Student: How does an antibody grip a site where oily side chains lie among acidic ones, which are costly to bury without a partner? The target is a 4Fe-4S Mo/W bis-MGD-type domain-containing protein from the Terrabacteria group.

Target: MSSNERKVTCLVCPRGCIMTVTSDLKVSGNFCARGIPYALQEVKEPKRNLTYVVKVAGKETPLPVRTDEMIAKHLIPEVVKILRQTVVQAPVAFNAVIIENVLGTGVNIISSAELK

Starting antibody Fv: VH: QVQLVQSGAEVKKPGASVKVSCKASGYTFSDLPAHWVRQAPGQGLEWMGRIIPYLDETKYAPRLQDRVTMTRDTSTSTVYMELSSLRSEDTAVYYCARRAVLPRLYWGQGTTVTVSS VL: DVVMTQSPLSLPVTLGQPASISCKSSQSLLSSNGRTLLNWFQQRPGQSPRRLIYEASKRVSGVPDRFSGSGSGTDFTLKISRVEAEDVGVYYCMQELQFPHTFGQGTRLEIK

Modelled complex:
Amino acid sequence: MSSNERKVTCLVCPRGCIMTVTSDLKVSGNFCARGIPYALQEVKEPKRNLTYVVKVAGKETPLPVRTDEMIAKHLIPEVVKILRQTVVQAPVAFNAVIIENVLGTGVNIISSAELK
Amino acid sequence: QVQLVQSGAEVKKPGASVKVSCKASGYTFSDLPAHWVRQAPGQGLEWMGRIIPYLDETKYAPRLQDRVTMTRDTSTSTVYMELSSLRSEDTAVYYCARRAVLPRLYWGQGTTVTVSS
Amino acid sequence: DVVMTQSPLSLPVTLGQPASISCKSSQSLLSSNGRTLLNWFQQRPGQSPRRLIYEASKRVSGVPDRFSGSGSGTDFTLKISRVEAEDVGVYYCMQELQFPHTFGQGTRLEIK
Repeated sequence: MSSNERKVTCLVCPRGCIMTVTSDLKVSGNFCARGIPYALQEVKEPKRNLTYVVKVAGKETPLPVRTDEMIAKHLIPEVVKILRQTVVQAPVAFNAVIIENVLGTGVNIISSAELK
Repeated sequence: QVQLVQSGAEVKKPGASVKVSCKASGYTFSDLPAHWVRQAPGQGLEWMGRIIPYLDETKYAPRLQDRVTMTRDTSTSTVYMELSSLRSEDTAVYYCARRAVLPRLYWGQGTTVTVSS
Repeated sequence: DVVMTQSPLSLPVTLGQPASISCKSSQSLLSSNGRTLLNWFQQRPGQSPRRLIYEASKRVSGVPDRFSGSGSGTDFTLKISRVEAEDVGVYYCMQELQFPHTFGQGTRLEIK
């Protein structure tokens, strides 16, 4: 019986390894060493990258944005609500910070495109 | 255009409390963190704490933690700072500051609080 | 608490000349995300502060390009390439790596 184990799908690469994390924090099923820290983070506090868009004043085409680091999964709905209300004006450089330290997370929202 | 308007000046006696309001216009700022910073006459800036209005989460400077409370009213885009058990050393201008896009930081006009017996 | 120490505390400068303000933190301001969480603020006489620089070297939108920030770890500098009359005021560094956020003592810039 392995009911005290957790299954975690690795998102580090396209392989999608199915890993097992025991209650004493041992990781197995990873193909490469990067899977170990990913699995431990996932059981403690799941984090994700976020991509989205923000409105551009006076234009129909929105500006793509992303987080510059992973953000706690449970905060993503709140970040999306902020981004839905966000309007920027040109010009905006590629990788420009749109919102710094979103929700106090230490994560910036940055532009994924140039807006002339 | 974002504007932060703070409540008016207050004169208080030692031991009283004061509650300062900071109202934002501009929808984007209702969800972003608000900070409170004070400045005693002729002195530098002191960070008091911050609130994340959407989450109703606060963080206070340890030396003020027992006396400061920060709250919000999301329906009016207003944040509040309340400081209790006032002392003469609390005489200062109290500023609210809020983050905005393109990492601008907007500041209220300041609220003078005078504590004298 | 992270102690922020500015020098000089008073800085008289001739109009049109460069100015340089130093800020030193009692510990590194490098976050685990690789960002240096150091800000520079300007407070003109009788006004609220405004932020000039974030993440040690990034200029806030709308801040004149004569202002620049540099440094890493514990040592930081704010430079004004050519001081203008409107630059009179007090300049503060501030760290936001740890709570409580802490300011330097301020540097009063004056035109002589």

Tutor: It has to balance nonpolar packing against the needs of those charges. All structures and binding outcomes here are computed predictions, and none comes from an experiment. H: and L: mark the antibody's heavy and light chains, and target residues have no prefix. Numbering runs sequentially along each chain.

Student: In CDR-L1, L:Asn33 rests against Glu69 and hydrogen-bonds to the Gly106 backbone. What does L:Asn33Asp do?

Tutor: It is expected to hurt, and the antibody has no reliable placement. Aspartate probably suffers from losing the amide's hydrogen-bond donor and bringing negative charge beside Glu69.

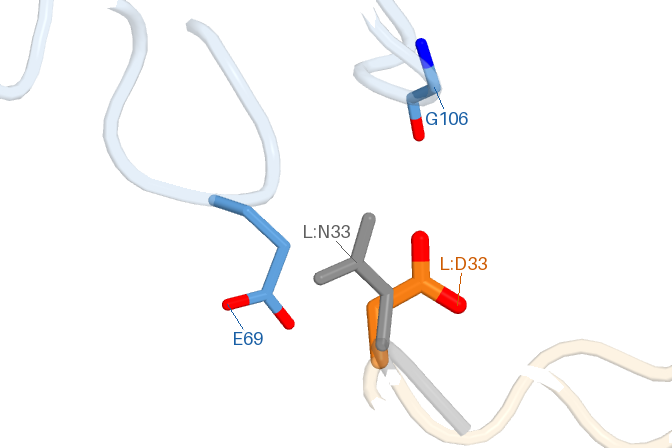
L:Asn33Asp laid onto the earlier pose, with the old side chain gray, the new one orange, and target residues Glu69 and Gly106 blue. Each close-up shows one of several predicted models, with close polar atoms joined by dashes; some don't hold up in repeat predictions, and the text doesn't count them.

Student: H:Tyr54 in CDR-H2 leans on Glu78 and hydrogen-bonds to it. What about H:Tyr54Leu?

Tutor: That is expected to help, giving the best design so far. Leucine touches Glu78, Ile82 and Leu103, while neighboring H:Leu55 gains contact with Glu78 and Leu103. Covering this largely nonpolar patch seems worth more than the hydrogen bond.

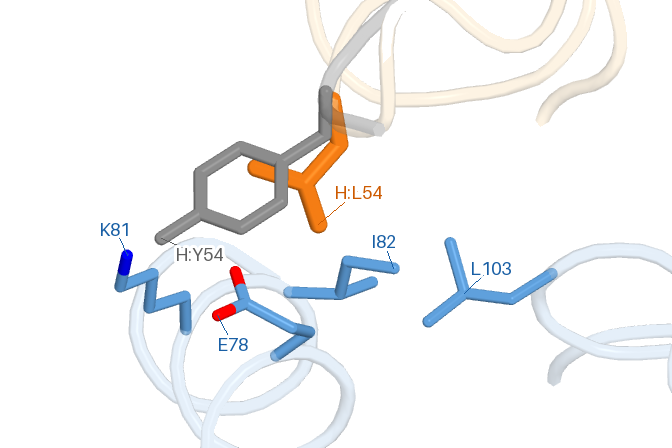
H:Tyr54Leu with Glu78, Lys81, Ile82 and Leu103.

Student: Suppose H:Leu55His changes that neighbor, while L:Asn33Asp replaces the amide bonded to Gly106.

Tutor: The pair is expected to hurt badly, and no dependable pose emerges. Histidine may suit Leu103 poorly, but the aspartate is already unfavorable in the starting design, so histidine's share is unclear.

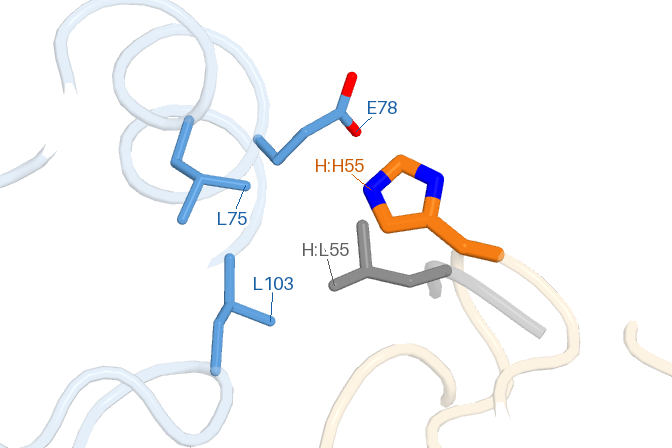
H:Leu55His overlaid on the earlier pose, near Leu75, Glu78 and Leu103.

Student: In CDR-H3, H:Arg99 forms a salt bridge with Glu100. How does H:Arg99His fare?

Tutor: It is expected to help and is carried forward. Histidine lies against Glu100 and hydrogen-bonds to it. Since L:Arg51 also pairs with Glu100 in the starting design, a second long, charged side chain may cost more than it contributes.

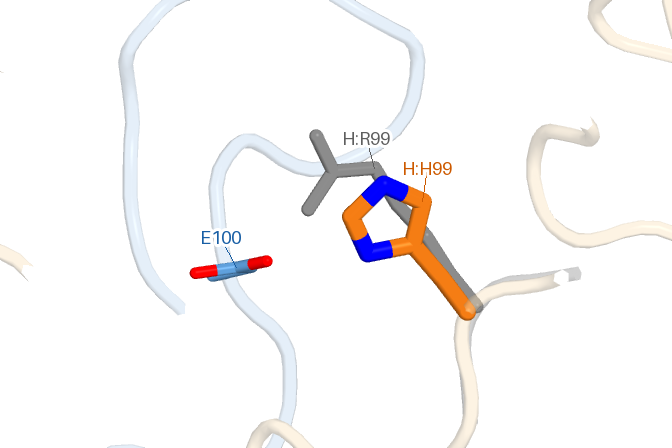
H:Arg99His beside Glu100.

Student: The next design combines H:Phe29Asn, H:His99Gly, H:Pro103Gly and L:Arg35Lys. Beforehand, the phenylalanine touches Gln85, the histidine Glu100, and the proline Val97 and Glu100. The arginine pairs with Asp68 and bonds to the Gly106 backbone.

Tutor: Together they are expected to help, so all four enter the best design so far. L:Lys35 keeps both of arginine's interactions and adds packing against Asn108. H:Asn29 only grazes Gln85 and Thr86, H:Gly103 grazes Val97, and H:Gly99 has no lasting contact. Lysine may fit better, or the glycines may relax CDR-H3, but no single mutation can take the credit.

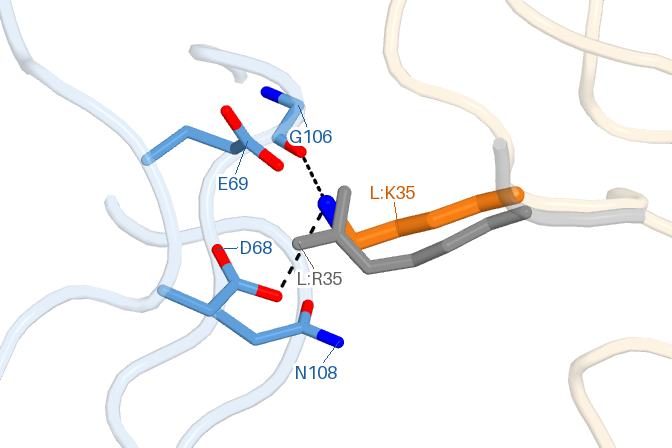
L:Arg35Lys with Asp68, Glu69, Gly106 and Asn108.

Student: What if that lysine changes through L:Lys35Asp, alongside H:Thr28Asn, H:Asp31Tyr and L:Tyr54Val? H:Thr28 brushes Gln85, H:Asp31 brushes Ile82 and Gln85, and the framework residue L:Tyr54 covers Val97 and Glu100.

Tutor: This set is expected to hurt greatly, leaving the pose uncertain. Aspartate facing Asp68 plausibly turns attraction into repulsion, and valine may be too small to replace the ring, though these effects cannot be separated.

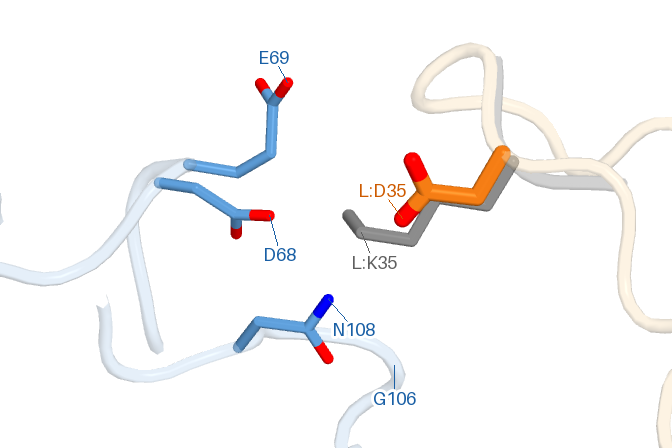
L:Lys35Asp placed on the earlier pose, with Asp68, Glu69, Gly106 and Asn108.

Student: And L:Lys35Thr with L:Lys58Asn? The first replaces Asp68's partner, the second a CDR-L2 lysine that skims Val97 and Asn108.

Tutor: They are expected to hurt severely, with no convincing placement. Both remove positive charge near an acidic surface, and threonine cannot form the Asp68 salt bridge, which may explain the result.

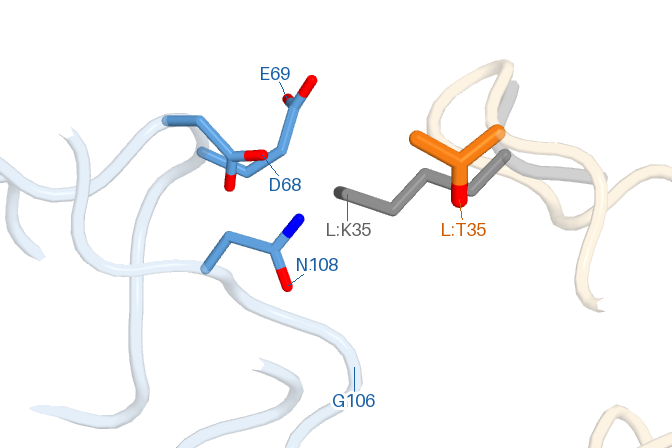
L:Lys35Thr on the earlier pose, among Asp68, Glu69, Gly106 and Asn108.

Student: Another design joins L:Lys35Asn to H:Ile52Tyr, H:Leu55Tyr and H:Leu102Tyr. H:Ile52 touches Leu103, H:Leu55 touches Glu78 and Leu103, and H:Leu102 holds Ile98 through packing and a backbone-to-backbone hydrogen bond.

Tutor: Here the mutations are expected to hurt a great deal, and the complex has no trustworthy pose. Three bulky rings may crowd the nonpolar surface, but Asp68 also loses its positive partner, so the cause stays open.

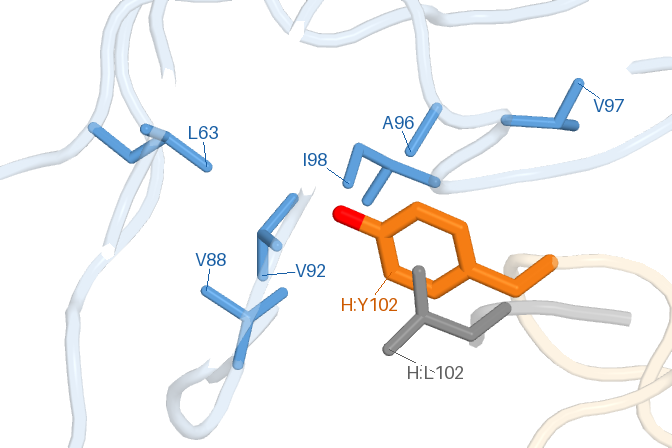
H:Leu102Tyr superimposed on the earlier pose, with Leu63, Val88, Val92, Ala96, Val97 and Ile98.

Student: How about H:Leu54Arg with H:Leu102Asn? The first leucine meets Glu78, Ile82 and Leu103, and the second meets Ile98.

Tutor: That combination is expected to hurt substantially. Arginine gains a salt bridge to Glu78, but sits near positive Lys81 and leaves Ile82. Asparagine keeps the backbone bond to Ile98 without the packing. H:Leu32 also loses Ile82, and H:Leu55 loses Glu78. The new charge pair apparently cannot repay the lost packing.

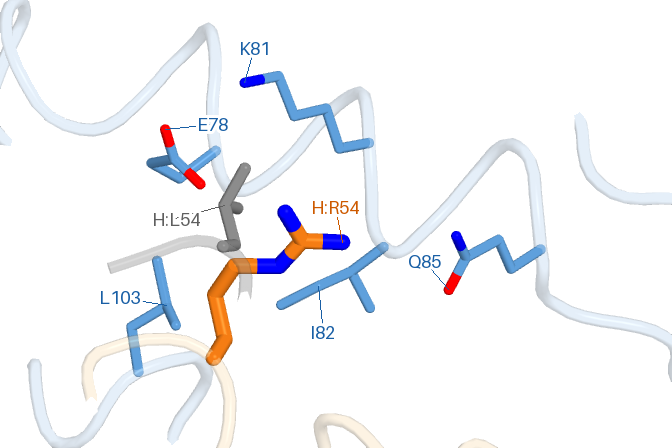
H:Leu54Arg with Glu78, Lys81, Ile82, Gln85 and Leu103.

Student: In the best design so far, H:Leu32 of CDR-H1 contacts Ile82, while L:Glu55 of CDR-L2 hydrogen-bonds to Asn108 and lies near Glu100. What follows from H:Leu32Ile plus L:Glu55Asp?

Tutor: Although conservative, they are expected to hurt heavily, and no pose is well supported. Isoleucine branches closer to the backbone and aspartate is shorter, so each might miss its partner.

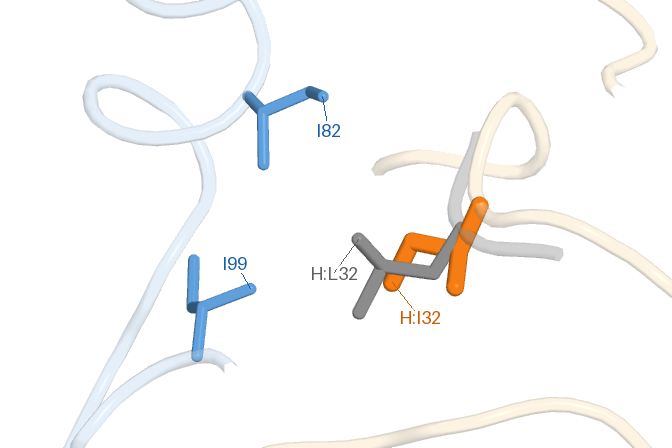
H:Leu32Ile with Ile82 and Ile99.

Student: What about L:Glu55Asp alone, changing just that partner of Asn108?

Tutor: It is expected to hurt, though less than the pair. Aspartate makes no persistent target contact. Glutamate's extra length probably lets it reach Asn108, which seems worthwhile despite the like charge of Glu100 nearby.

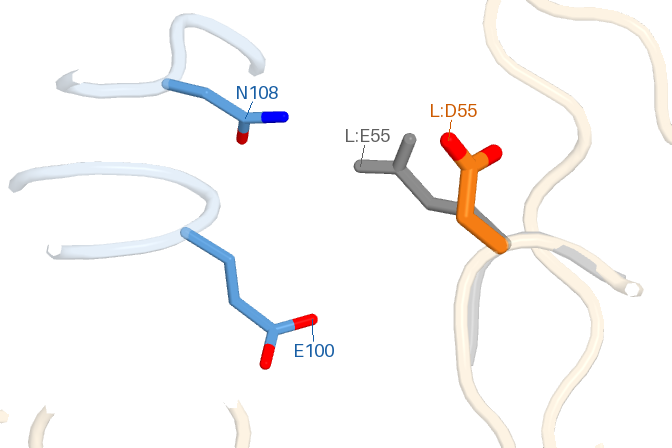
L:Glu55Asp with Glu100 and Asn108.

Student: Consider H:Asp31Lys, H:Leu32Ile, H:Leu102Ile and L:Asn39Arg. The aspartate skims Ile82 and Gln85, the leucines contact Ile82 and Ile98 respectively, and the asparagine only just reaches Glu100.

Tutor: The four are expected to hurt sharply. Yet H:Lys31 lies against Lys81 and Gln85, H:Ile32 retains Ile82, and L:Arg39 forms a salt bridge with Glu100. H:Ile102 keeps only its backbone bond, while H:Val101 loses Ile98 and H:Leu55 loses Leu103. Poorer nonpolar packing may matter, but with other contacts gained, the picture does not clearly explain so large a drop.

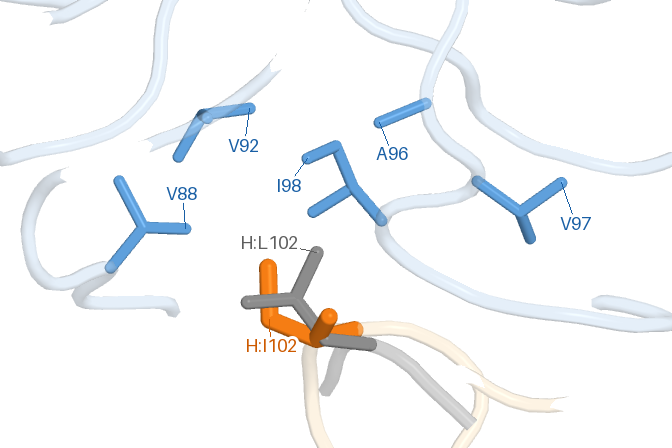
H:Leu102Ile with Val88, Val92, Ala96, Val97 and Ile98.

Student: And H:Leu32Ile with H:Ala100Gly, where the leucine rests on Ile82 and the alanine lightly touches Ile98?

Tutor: This is expected to hurt considerably. The pose shifts, neither new residue holds a stable contact, and H:Leu55 loses Leu103. Altered branching or a looser CDR-H3 could be responsible. All three designs with H:Ile32 fare poorly, but none isolates it.

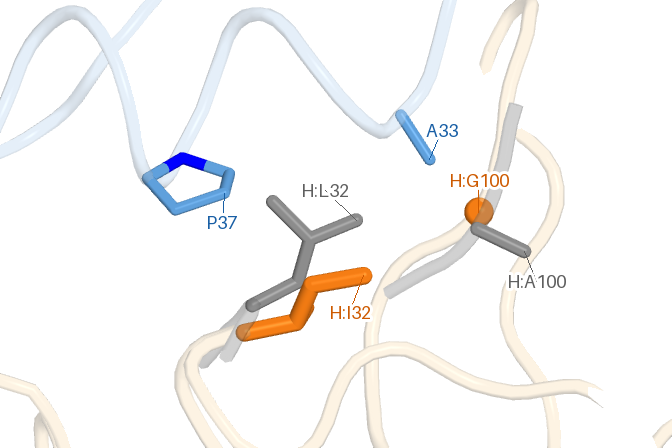
H:Leu32Ile and H:Ala100Gly, with the old binder laid onto the new pose and target residues Ala33 and Pro37.

Student: L:Tyr54 sits against Val97 and Glu100, and L:Glu96 in CDR-L3 lies close to Glu100. What do L:Tyr54Phe and L:Glu96Ser do?

Tutor: They are expected to help, and both join the best design so far. Phenylalanine preserves the ring's contacts, serine has no steady partner, and H:Asn29 settles against Gln85. Relief of repulsion with Glu100 is a plausible reason, although removing the tyrosine hydroxyl may contribute.

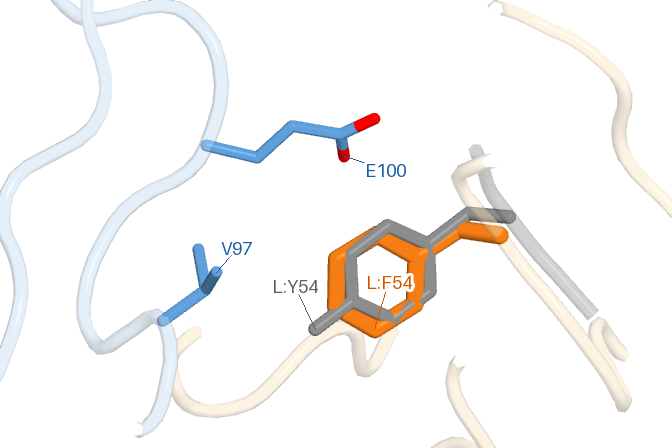
L:Tyr54Phe with Val97 and Glu100.

Student: H:Asp31 now hydrogen-bonds to Gln85. Does H:Asp31Ser matter?

Tutor: Predicted binding is about the same, so aspartate stays. Serine also bonds to Gln85, suggesting that the charge is dispensable. H:Leu32 loses Ile82 and H:Leu54 loses Leu103, without an evident net cost.

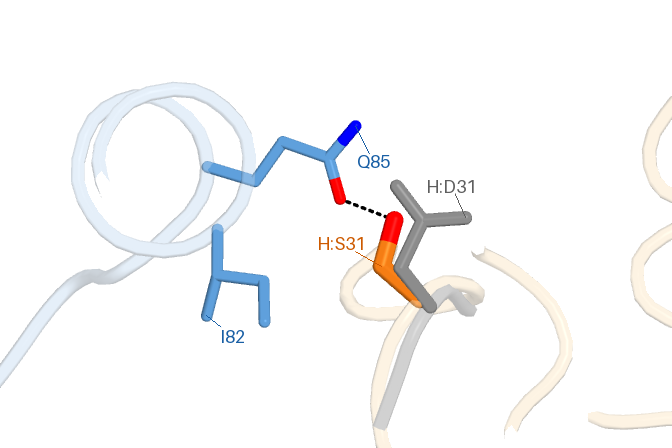
H:Asp31Ser with Ile82 and Gln85.

Student: Besides touching Gln85, H:Asn29 hydrogen-bonds to Thr86 and the Ile82 backbone. What happens with H:Asn29Leu?

Tutor: Little change is expected, and the mutation is not kept. Leucine rests against Gln85 and Thr86, perhaps making up in packing what it loses in hydrogen bonds.

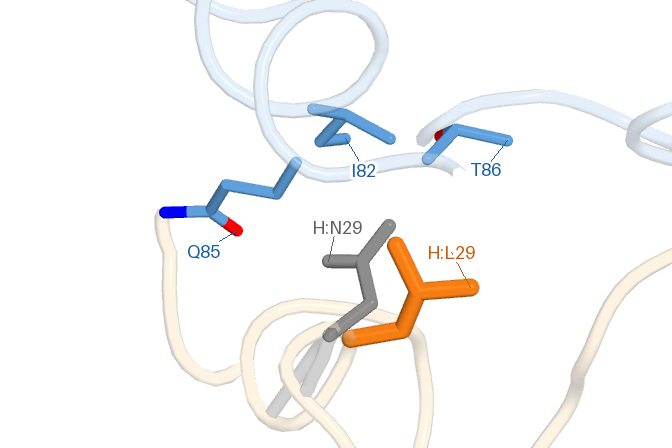
H:Asn29Leu with Ile82, Gln85 and Thr86.

Student: And H:Asn29Met, replacing the same hydrogen-bonding amide?

Tutor: It is expected to be roughly neutral, so asparagine remains. Methionine reaches Thr86 and Ile99, while H:Leu32 loses Ile99, so one contact may simply replace another.

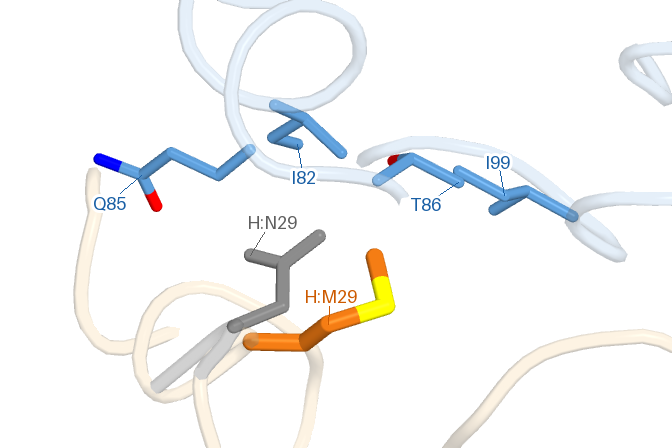
H:Asn29Met with Ile82, Gln85, Thr86 and Ile99.

Student: Which design comes out best overall?

Tutor: The one carrying H:Phe29Asn, H:Tyr54Leu, H:Arg99Gly, H:Pro103Gly, L:Arg35Lys, L:Tyr54Phe and L:Glu96Ser. It is predicted to bind far better than the start, with a confidently modelled interface.

Its sequence: VH: QVQLVQSGAEVKKPGASVKVSCKASGYTNSDLPAHWVRQAPGQGLEWMGRIIPLLDETKYAPRLQDRVTMTRDTSTSTVYMELSSLRSEDTAVYYCARGAVLGRLYWGQGTTVTVSS VL: DVVMTQSPLSLPVTLGQPASISCKSSQSLLSSNGKTLLNWFQQRPGQSPRRLIFEASKRVSGVPDRFSGSGSGTDFTLKISRVEAEDVGVYYCMQSLQFPHTFGQGTRLEIK

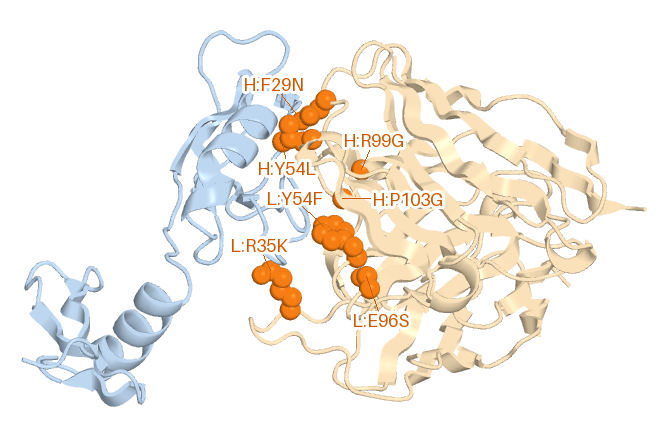
The whole final complex, with the target pale blue, the binder pale orange, and side chains that differ from the start as orange spheres.

Student: So what does this target want from a binder?

Tutor: The predictions favor aliphatic side chains over its nonpolar surface. H:Leu32, H:Ile52, H:Leu54 and H:Leu55 together cover the helix residues Glu78 and Ile82 and the loop residues Ile99 and Leu103. H:Val101 meets Val88, while H:Leu102 touches Val92 and Ile98 and bonds to the Ile98 backbone. An aromatic ring, L:Phe54, covers Val97 and Glu100.

For the polar loop residues, they favor partners of suitable charge and reach: L:Lys35 for Asp68, the neutral donor L:Asn33 for the Gly106 backbone, L:Arg51 for Glu100, and the full length of L:Glu55 for Asn108. There is more freedom at H:Asn29, which tolerates leucine or methionine, and at H:Asp31, which tolerates serine.

They disfavor an acid beside Glu69 and a shortened partner for Asn108. Less certainly, because those mutations come in groups, they argue against removing Asp68's positive partner, keeping the acidic L:Glu96 near Glu100, or exchanging the interface leucines for polar, bulkier or differently branched residues, even when the design gains a salt bridge.